# Single changes to a minibinder against a YwqK family antitoxin

The target was a bacterial YwqK family antitoxin from a toxin-antitoxin system.

Target sequence: MSDSKSKFIHINNTDIKQLDDDGKPLNGIRIYADDFDNGMKTILRFRNGFLDGDLFNNSGELVLQKPAVESEGHQEYWRKNKLHRDNGEPAVYSEGFKEKEWWENGVRIIK

Starting binder sequence: MKRIHITDMIFLKELAKKYAKENDLRLVKIEEKEDSVDFILKDKKGKKYIYQVDKEVVFGNLNGDFSVKIIEE

Predicted complex (target, then binder):
Amino acid sequence: MSDSKSKFIHINNTDIKQLDDDGKPLNGIRIYADDFDNGMKTILRFRNGFLDGDLFNNSGELVLQKPAVESEGHQEYWRKNKLHRDNGEPAVYSEGFKEKEWWENGVRIIK
Amino acid sequence: MKRIHITDMIFLKELAKKYAKENDLRLVKIEEKEDSVDFILKDKKGKKYIYQVDKEVVFGNLNGDFSVKIIEE
């Protein structure tokens, strides 16, 4: 068995902040579709450039936590680029909402 | 096998496609394995490269600084 050449490259994935066409932090929805997913569409919700489903009022109070990621039978709740949901609720629903995962600030909670 | 979340996979795909474009390679296949996700790339002559991402570094957290292994075959 011959050993193939290999090397490591460095990916700086910190602060993935999505920008709009004017170079400002993205707010709102982006639709993702990819040939490797048989054309399945995934809705992504951004707030201030981050994947984030939280909605705030003008006083800065949280009004609603919406899924930041949605596709058929699948929802994920994210806050500032980390999987998260308040009040002990599941942050991930998958497999037609049959499977659930709990996450707090990017850390999986095993139940 | 622990599956990568849809969102993590979306961002990993985009990073792999960016690397491929910058290196005159094309993404031809994605293979999710037990401990890694392998993005299979080829140059214009058909030479195979593997862009290999360790699953440990990506789960549920898009803020990260990590290394990817490039394997020439």

All structures and shifts in binding described here were predicted by computation, and none was confirmed by measurement.

## 1. H5S

His5, in the loop before the binder's first helix, lay against target Val92, Glu101 and Trp103 and hydrogen-bonded to Glu101. For this binder, H5S was predicted to hinder binding, and the starting design remained the running best.

The variant could not be placed reliably on the target. Serine was probably too short to replace either the ring's packing or its hydrogen bond.

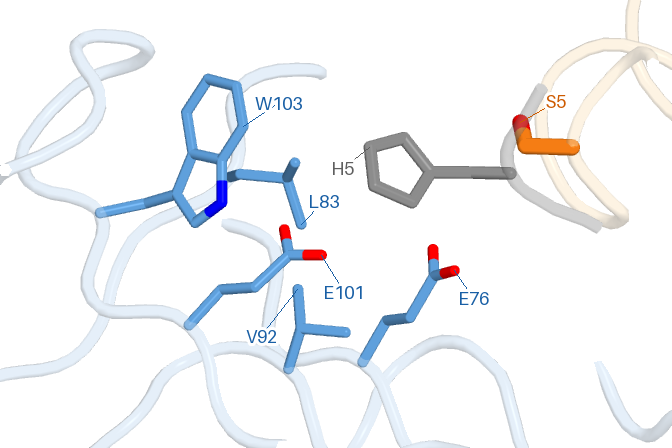
H5S, with the old side chain in gray, the new one in orange, and target residues including Val92, Glu101 and Trp103 in blue. These views use one predicted model apiece and draw its polar contacts as dashes; the text goes by what most predictions agree on, which may be fewer bonds.

## 2. I10S

Ile10, on the binder's first helix, rested against target Tyr32 and Thr42. Predicted binding after I10S deteriorated sharply, and the change was dropped.

No dependable bound arrangement emerged. A small polar side chain presumably could not supply the nonpolar bulk that isoleucine had set against the tyrosine ring.

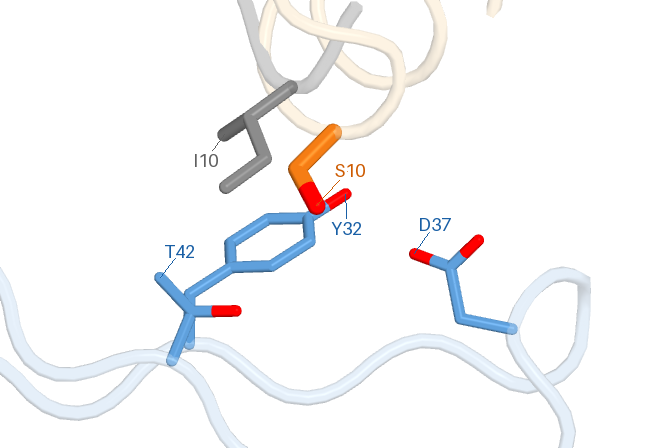
I10S, with the variant laid onto the earlier design's pose, near target Tyr32, Asp37 and Thr42.

## 3. I6L

Ile6, at the start of the binder's first helix, touched target His74. Against the running best, the I6L variant was predicted to bind tighter, and it became the new running best.

Leu6 kept the His74 contact and added a backbone hydrogen bond to target Glu76. Elsewhere, binder Phe11 met target Asn13 and binder Lys13 met Tyr32, while binder His5 and Ser67 lost touch with target Val92 and Phe8, respectively. Leucine branches farther from the backbone than isoleucine, which may have let the helix settle closer to Glu76.

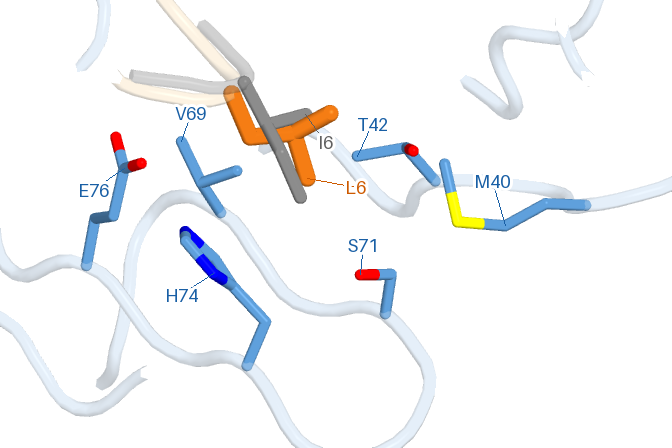
I6L among target Thr42, Val69, His74 and Glu76.

## 4. K17L

Lys17, farther along the same binder helix, lay against target Asp34 and formed a salt bridge with it. The K17L form was predicted to grip the target far less tightly and was set aside.

Its position on the target was uncertain. The likely cost was the lost charge pairing, since leucine offers nothing to a carboxylate.

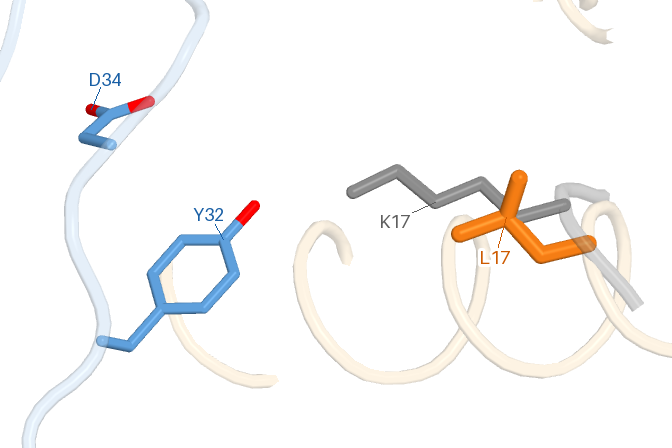
K17L beside target Tyr32 and Asp34.

## 5. E14Y

Glu14, on the binder's first helix, packed against target Tyr32 and hydrogen-bonded to it, but also sat near the like charge of target Asp34. As a result of E14Y, predicted affinity decreased, so Glu14 stayed.

Tyr14 found no lasting partner, and binder Lys13 and Lys17 lost their packing on target Tyr32 and Asp34, respectively. The glutamate's hold on Tyr32 apparently outweighed any repulsion.

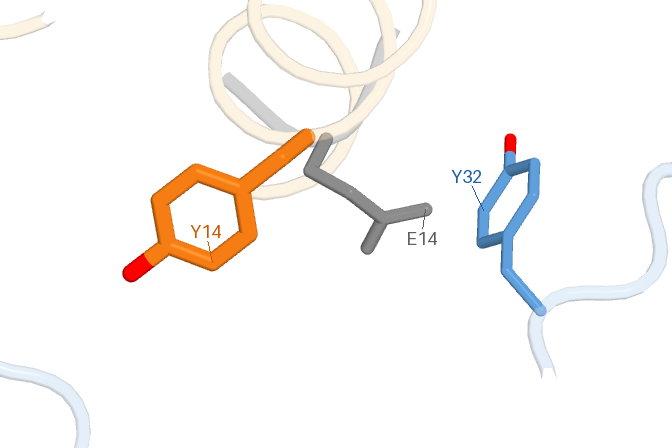
E14Y next to target Tyr32.

## 6. D65A

Asp65, on the binder's fourth strand, hydrogen-bonded to target His10 and lay against both His10 and Asn12. In the predictions, D65A hindered binding, and it was not kept.

Ala65 only grazed target Ile11, although binder Ser67 regained its contact with Phe8. A methyl group was probably too small to cover the surface around His10 and Asn12.

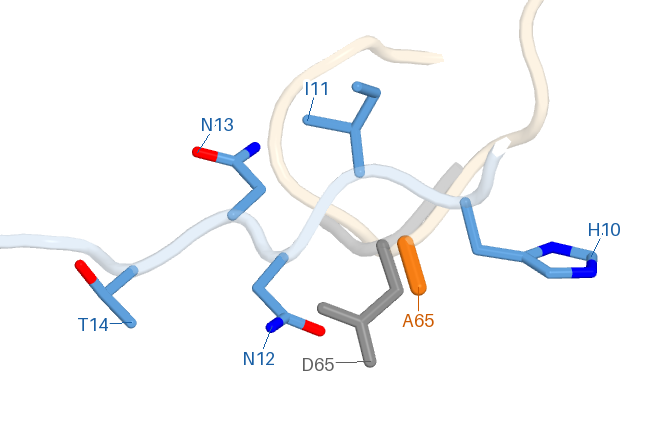
D65A alongside the target stretch from His10 to Thr14.

## 7. T7S

Thr7, early in the binder's first helix, touched target Val69 and Trp78 and hydrogen-bonded to Glu76. Computed binding after T7S improved greatly, and the running best now carried I6L/T7S.

Ser7 kept the Trp78 contact and the side-chain bond to Glu76, gave up Val69, and bonded to Glu76 through its backbone as well. Binder His5 and Ser67 recovered target Val92 and Phe8, while binder Lys13 left Tyr32. Removing the methyl group while keeping the hydroxyl may have seated the helix more snugly against the glutamate, a natural partner for the free backbone NH groups at the start of a helix.

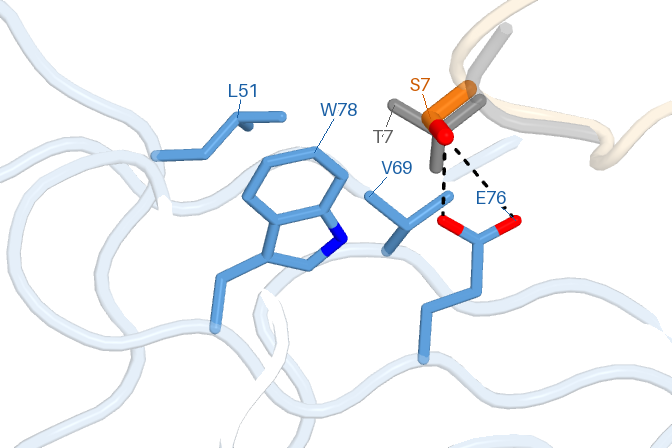
T7S among target Leu51, Val69, Glu76 and Trp78.

## 8. D65F

In the new running best, binder Asp65 still lay against target His10 and Asn12, though without the hydrogen bond. The D65F variant and the running best were predicted to bind about equally, so aspartate was retained.

Phe65 touched Asn12, and binder Ser67 lost target Phe8. Together with D65A, this suggested that reach mattered more here than charge, although the two changes were made in different backgrounds.

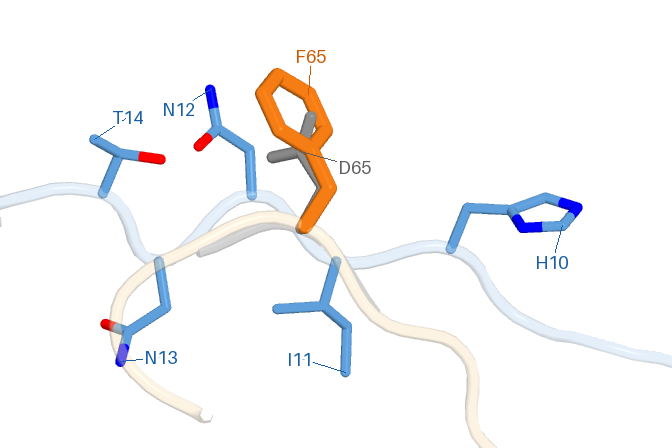
D65F near target His10, Ile11, Asn12 and Asn13.

## 9. V68Y

Val68, on the binder's fourth strand, was paired backbone to backbone with target Ile9. The V68Y form held the target much less tightly in the predictions and was discarded.

The binder shifted, leaving Tyr68 without a stable contact. Binder Phe11 moved from target Asn13 to Ile9 and His10, while binder Ser7 and Tyr19 came away from Trp78 and Ile9, respectively. The large ring probably could not fit where the strands met.

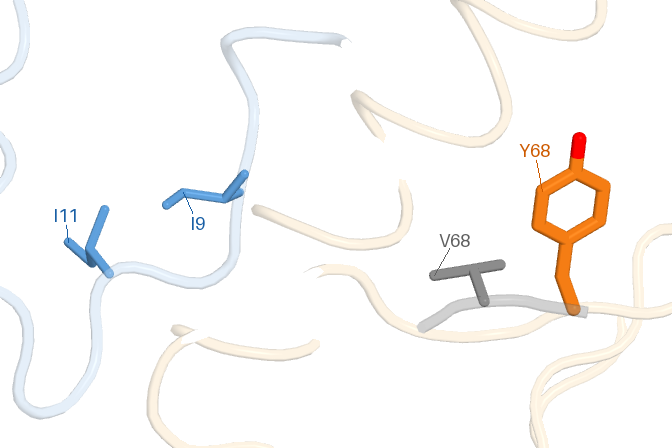
V68Y beside target Ile9 and Ile11.

## 10. L62S

Leu62, in the loop before the binder's fourth strand, hydrogen-bonded through its backbone to target Asn13. With L62S, modelled affinity fell steeply, and leucine was kept.

Ser62 preserved that bond, but its neighbours rearranged. Binder Asn63 lost its hydrogen bonds to target Asp15, and Gly64 its backbone pairing with Asn13, while binder Asp65 picked up contacts with His10, Ile11 and Asn13. The leucine side chain may therefore have served to hold the loop in shape.

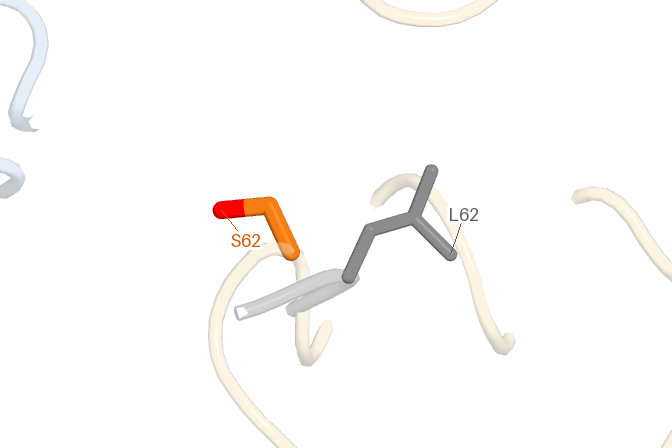
L62S, with no target residue close enough to be drawn.

## 11. N63S

Asn63, in the same binder loop, rested on target Asp15 and hydrogen-bonded to both its backbone and its side chain. For this binder, N63S was predicted to hinder binding severely, and the running best stood.

Ser63 lay against target Thr14 instead, and binder Asp65 gained a hydrogen bond to His10. Serine likely lacked the length and bonding capacity of the amide that had engaged Asp15.

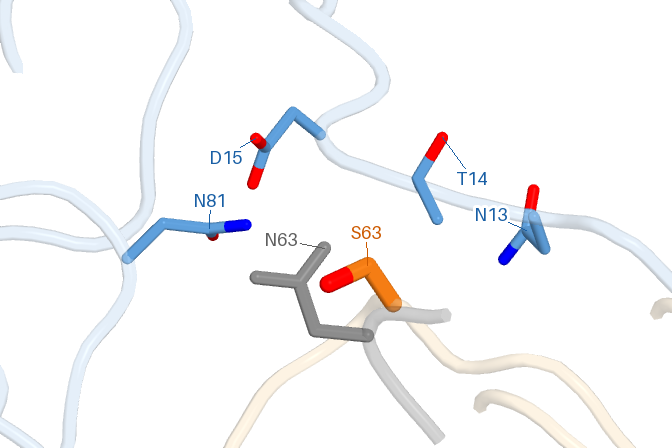
N63S near target Asn13, Thr14, Asp15 and Asn81.

## 12. E72K

Glu72, at the far end of the binder's fourth strand, shared a backbone hydrogen bond with target Lys5. After E72K, predicted binding deteriorated, and the change was not carried forward.

Lys72 kept the backbone bond, and binder Asp65 gained a hydrogen bond to target His10, so the contacts did not explain the loss. One possibility was that positive charge suited this lysine-bearing target strand poorly.

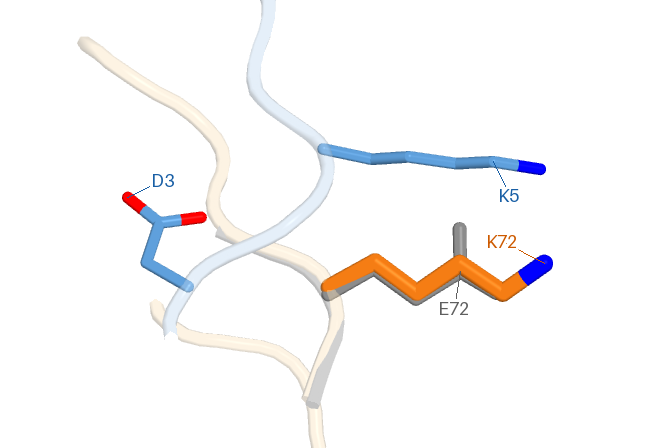
E72K beside target Asp3 and Lys5.

## 13. I10V

I10V trimmed one carbon from binder Ile10, which still rested on target Tyr32 and Thr42. Compared with the running best, the variant was predicted to bind far more weakly, so isoleucine stayed.

Val10 reached Tyr32 but not Thr42. Binder Lys13 gained contact with Tyr32, and binder Asn63 lost its bond to the backbone of target Asp15. Read alongside I10S, this implied that the site needed a side chain of sufficient length as well as nonpolar character.

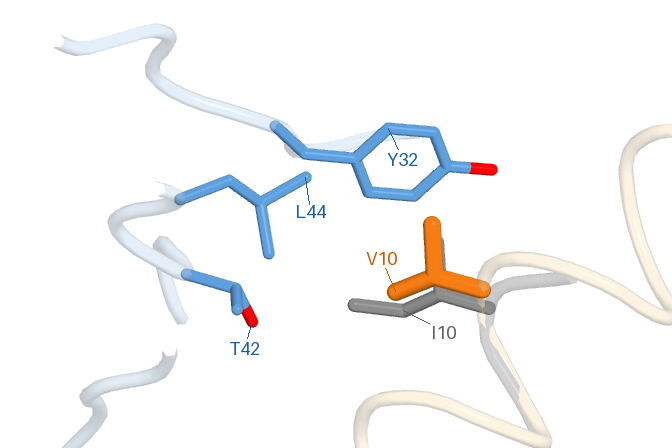
I10V among target Tyr32, Thr42 and Leu44.

## 14. F66D

Phe66, on the binder's fourth strand, paired with the backbone of target Ile11 and also packed against that residue. The F66D form was computed to grip the target far less tightly and was rejected.

The binder moved, and Asp66 made no persistent contact. Binder Ser7 came off target Trp78, and Phe11 off Asn13, while binder Lys2 drew away from Arg108. A charge facing the nonpolar Ile11 probably unsettled the strand pairing.

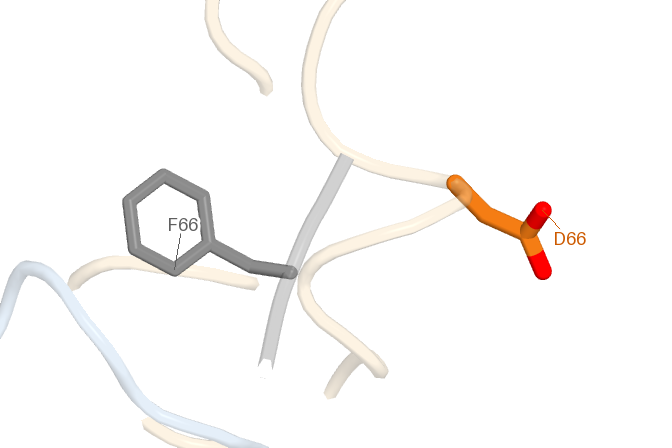
F66D, with the old binder laid onto the new pose and no target residue near enough to be drawn.

## 15. K2R

Lys2, in the binder's opening loop, sat near the like charge of target Arg108. Following K2R, predicted affinity held roughly steady, and the running best was unchanged.

Arg2 remained near Arg108. Both lysine and arginine are positive, so any repulsion presumably persisted.

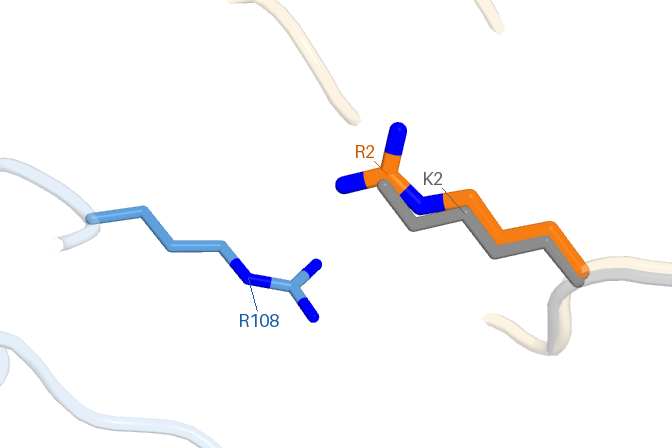
K2R next to target Arg108.

## 16. K47E

Lys47, on the binder's third strand, had no consistent contact with the target. K47E was predicted to hinder binding, and lysine was retained.

Glu47 had no such contact either, leaving the result without a direct explanation. The charge reversal might have acted at a distance or affected the binder's own fold.

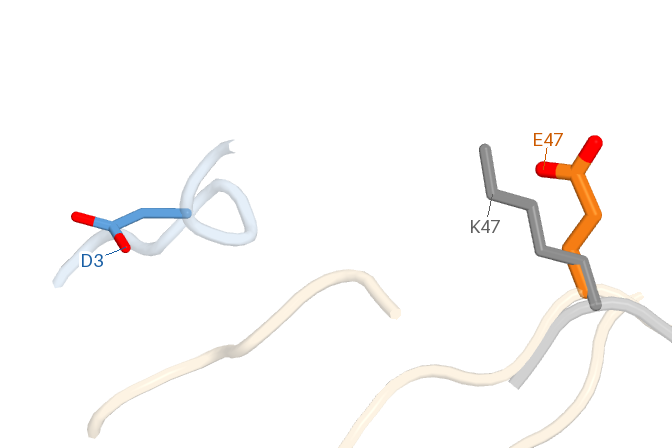
K47E with target Asp3.

## 17. F11Y

Phe11, on the binder's first helix, leaned against target Asn13. Modelled binding after F11Y deteriorated, and phenylalanine stayed.

Tyr11 kept that contact and added a hydrogen bond to Asn13. Binder Asp65 bonded to target His10 and Asn13, and binder Phe66 also met Asn13. However, binder Asn63 and Gly64 lost their hydrogen bonds to target Asp15 and Asn13, as they had with L62S. The new hydroxyl seemed to disturb a loop network worth more than the bonds gained.

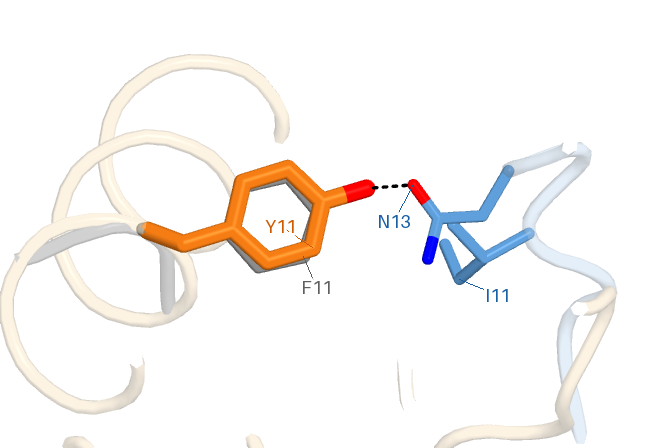
F11Y beside target Ile11 and Asn13.

## 18. S67T

Ser67, on the binder's fourth strand, lay against target Phe8. The S67T variant was predicted to bind about the same as the running best and was not adopted.

Thr67 only brushed target Phe8, Ile9 and His10. This side chain probably contributed little, so a similar small residue was tolerated.

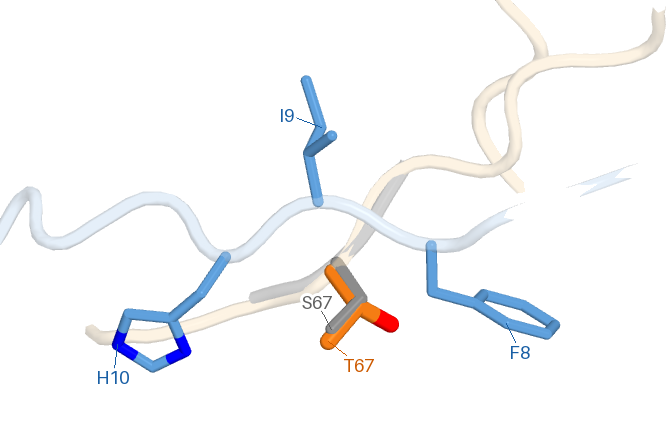
S67T alongside target Phe8, Ile9 and His10.

## The final design

The best design overall was I6L/T7S. It was predicted to bind far better than the starting design, and its interface was modelled with confidence.

Final binder sequence: MKRIHLSDMIFLKELAKKYAKENDLRLVKIEEKEDSVDFILKDKKGKKYIYQVDKEVVFGNLNGDFSVKIIEE

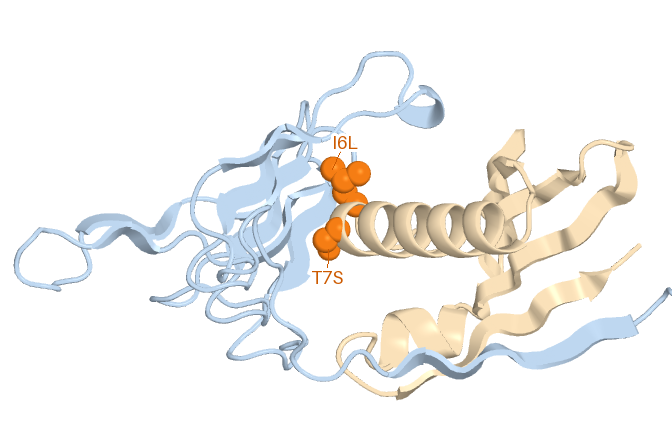
The whole final complex, with the target in pale blue, the binder in pale orange, and the changed side chains Leu6 and Ser7 as orange spheres.

## What this target wanted from a binder

At the start of the binder's first helix, the predictions favored leucine at position 6 and serine at 7 over their beta-branched counterparts, with both backbones bonding to target Glu76. Around them, they favored the ring of His5 against target Glu101 and Trp103, and the full nonpolar length of Ile10 across Tyr32 and Thr42. Farther along, binder Glu14 supplied a hydrogen bond to target Tyr32, and Lys17 a positive charge for Asp34.

The predictions also favored keeping the binder's fourth strand paired with the target strand from Lys5 to Ile11, with nonpolar Phe66 and compact Val68 on the binder side. The preceding loop did best with Leu62 and Asn63, along with phenylalanine at binder position 11, a combination that preserved its hydrogen bonds to target Asn13 and Asp15.

Binder positions 2 and 67 tolerated similar residues, and position 65 accepted phenylalanine but not alanine. By these predictions, the changes to avoid were shrinking binder residues 5, 10, 62 or 63, removing the charge at 17, placing a charge at 66, introducing tyrosine at 11, 14 or 68, and reversing the charge at 47 or 72.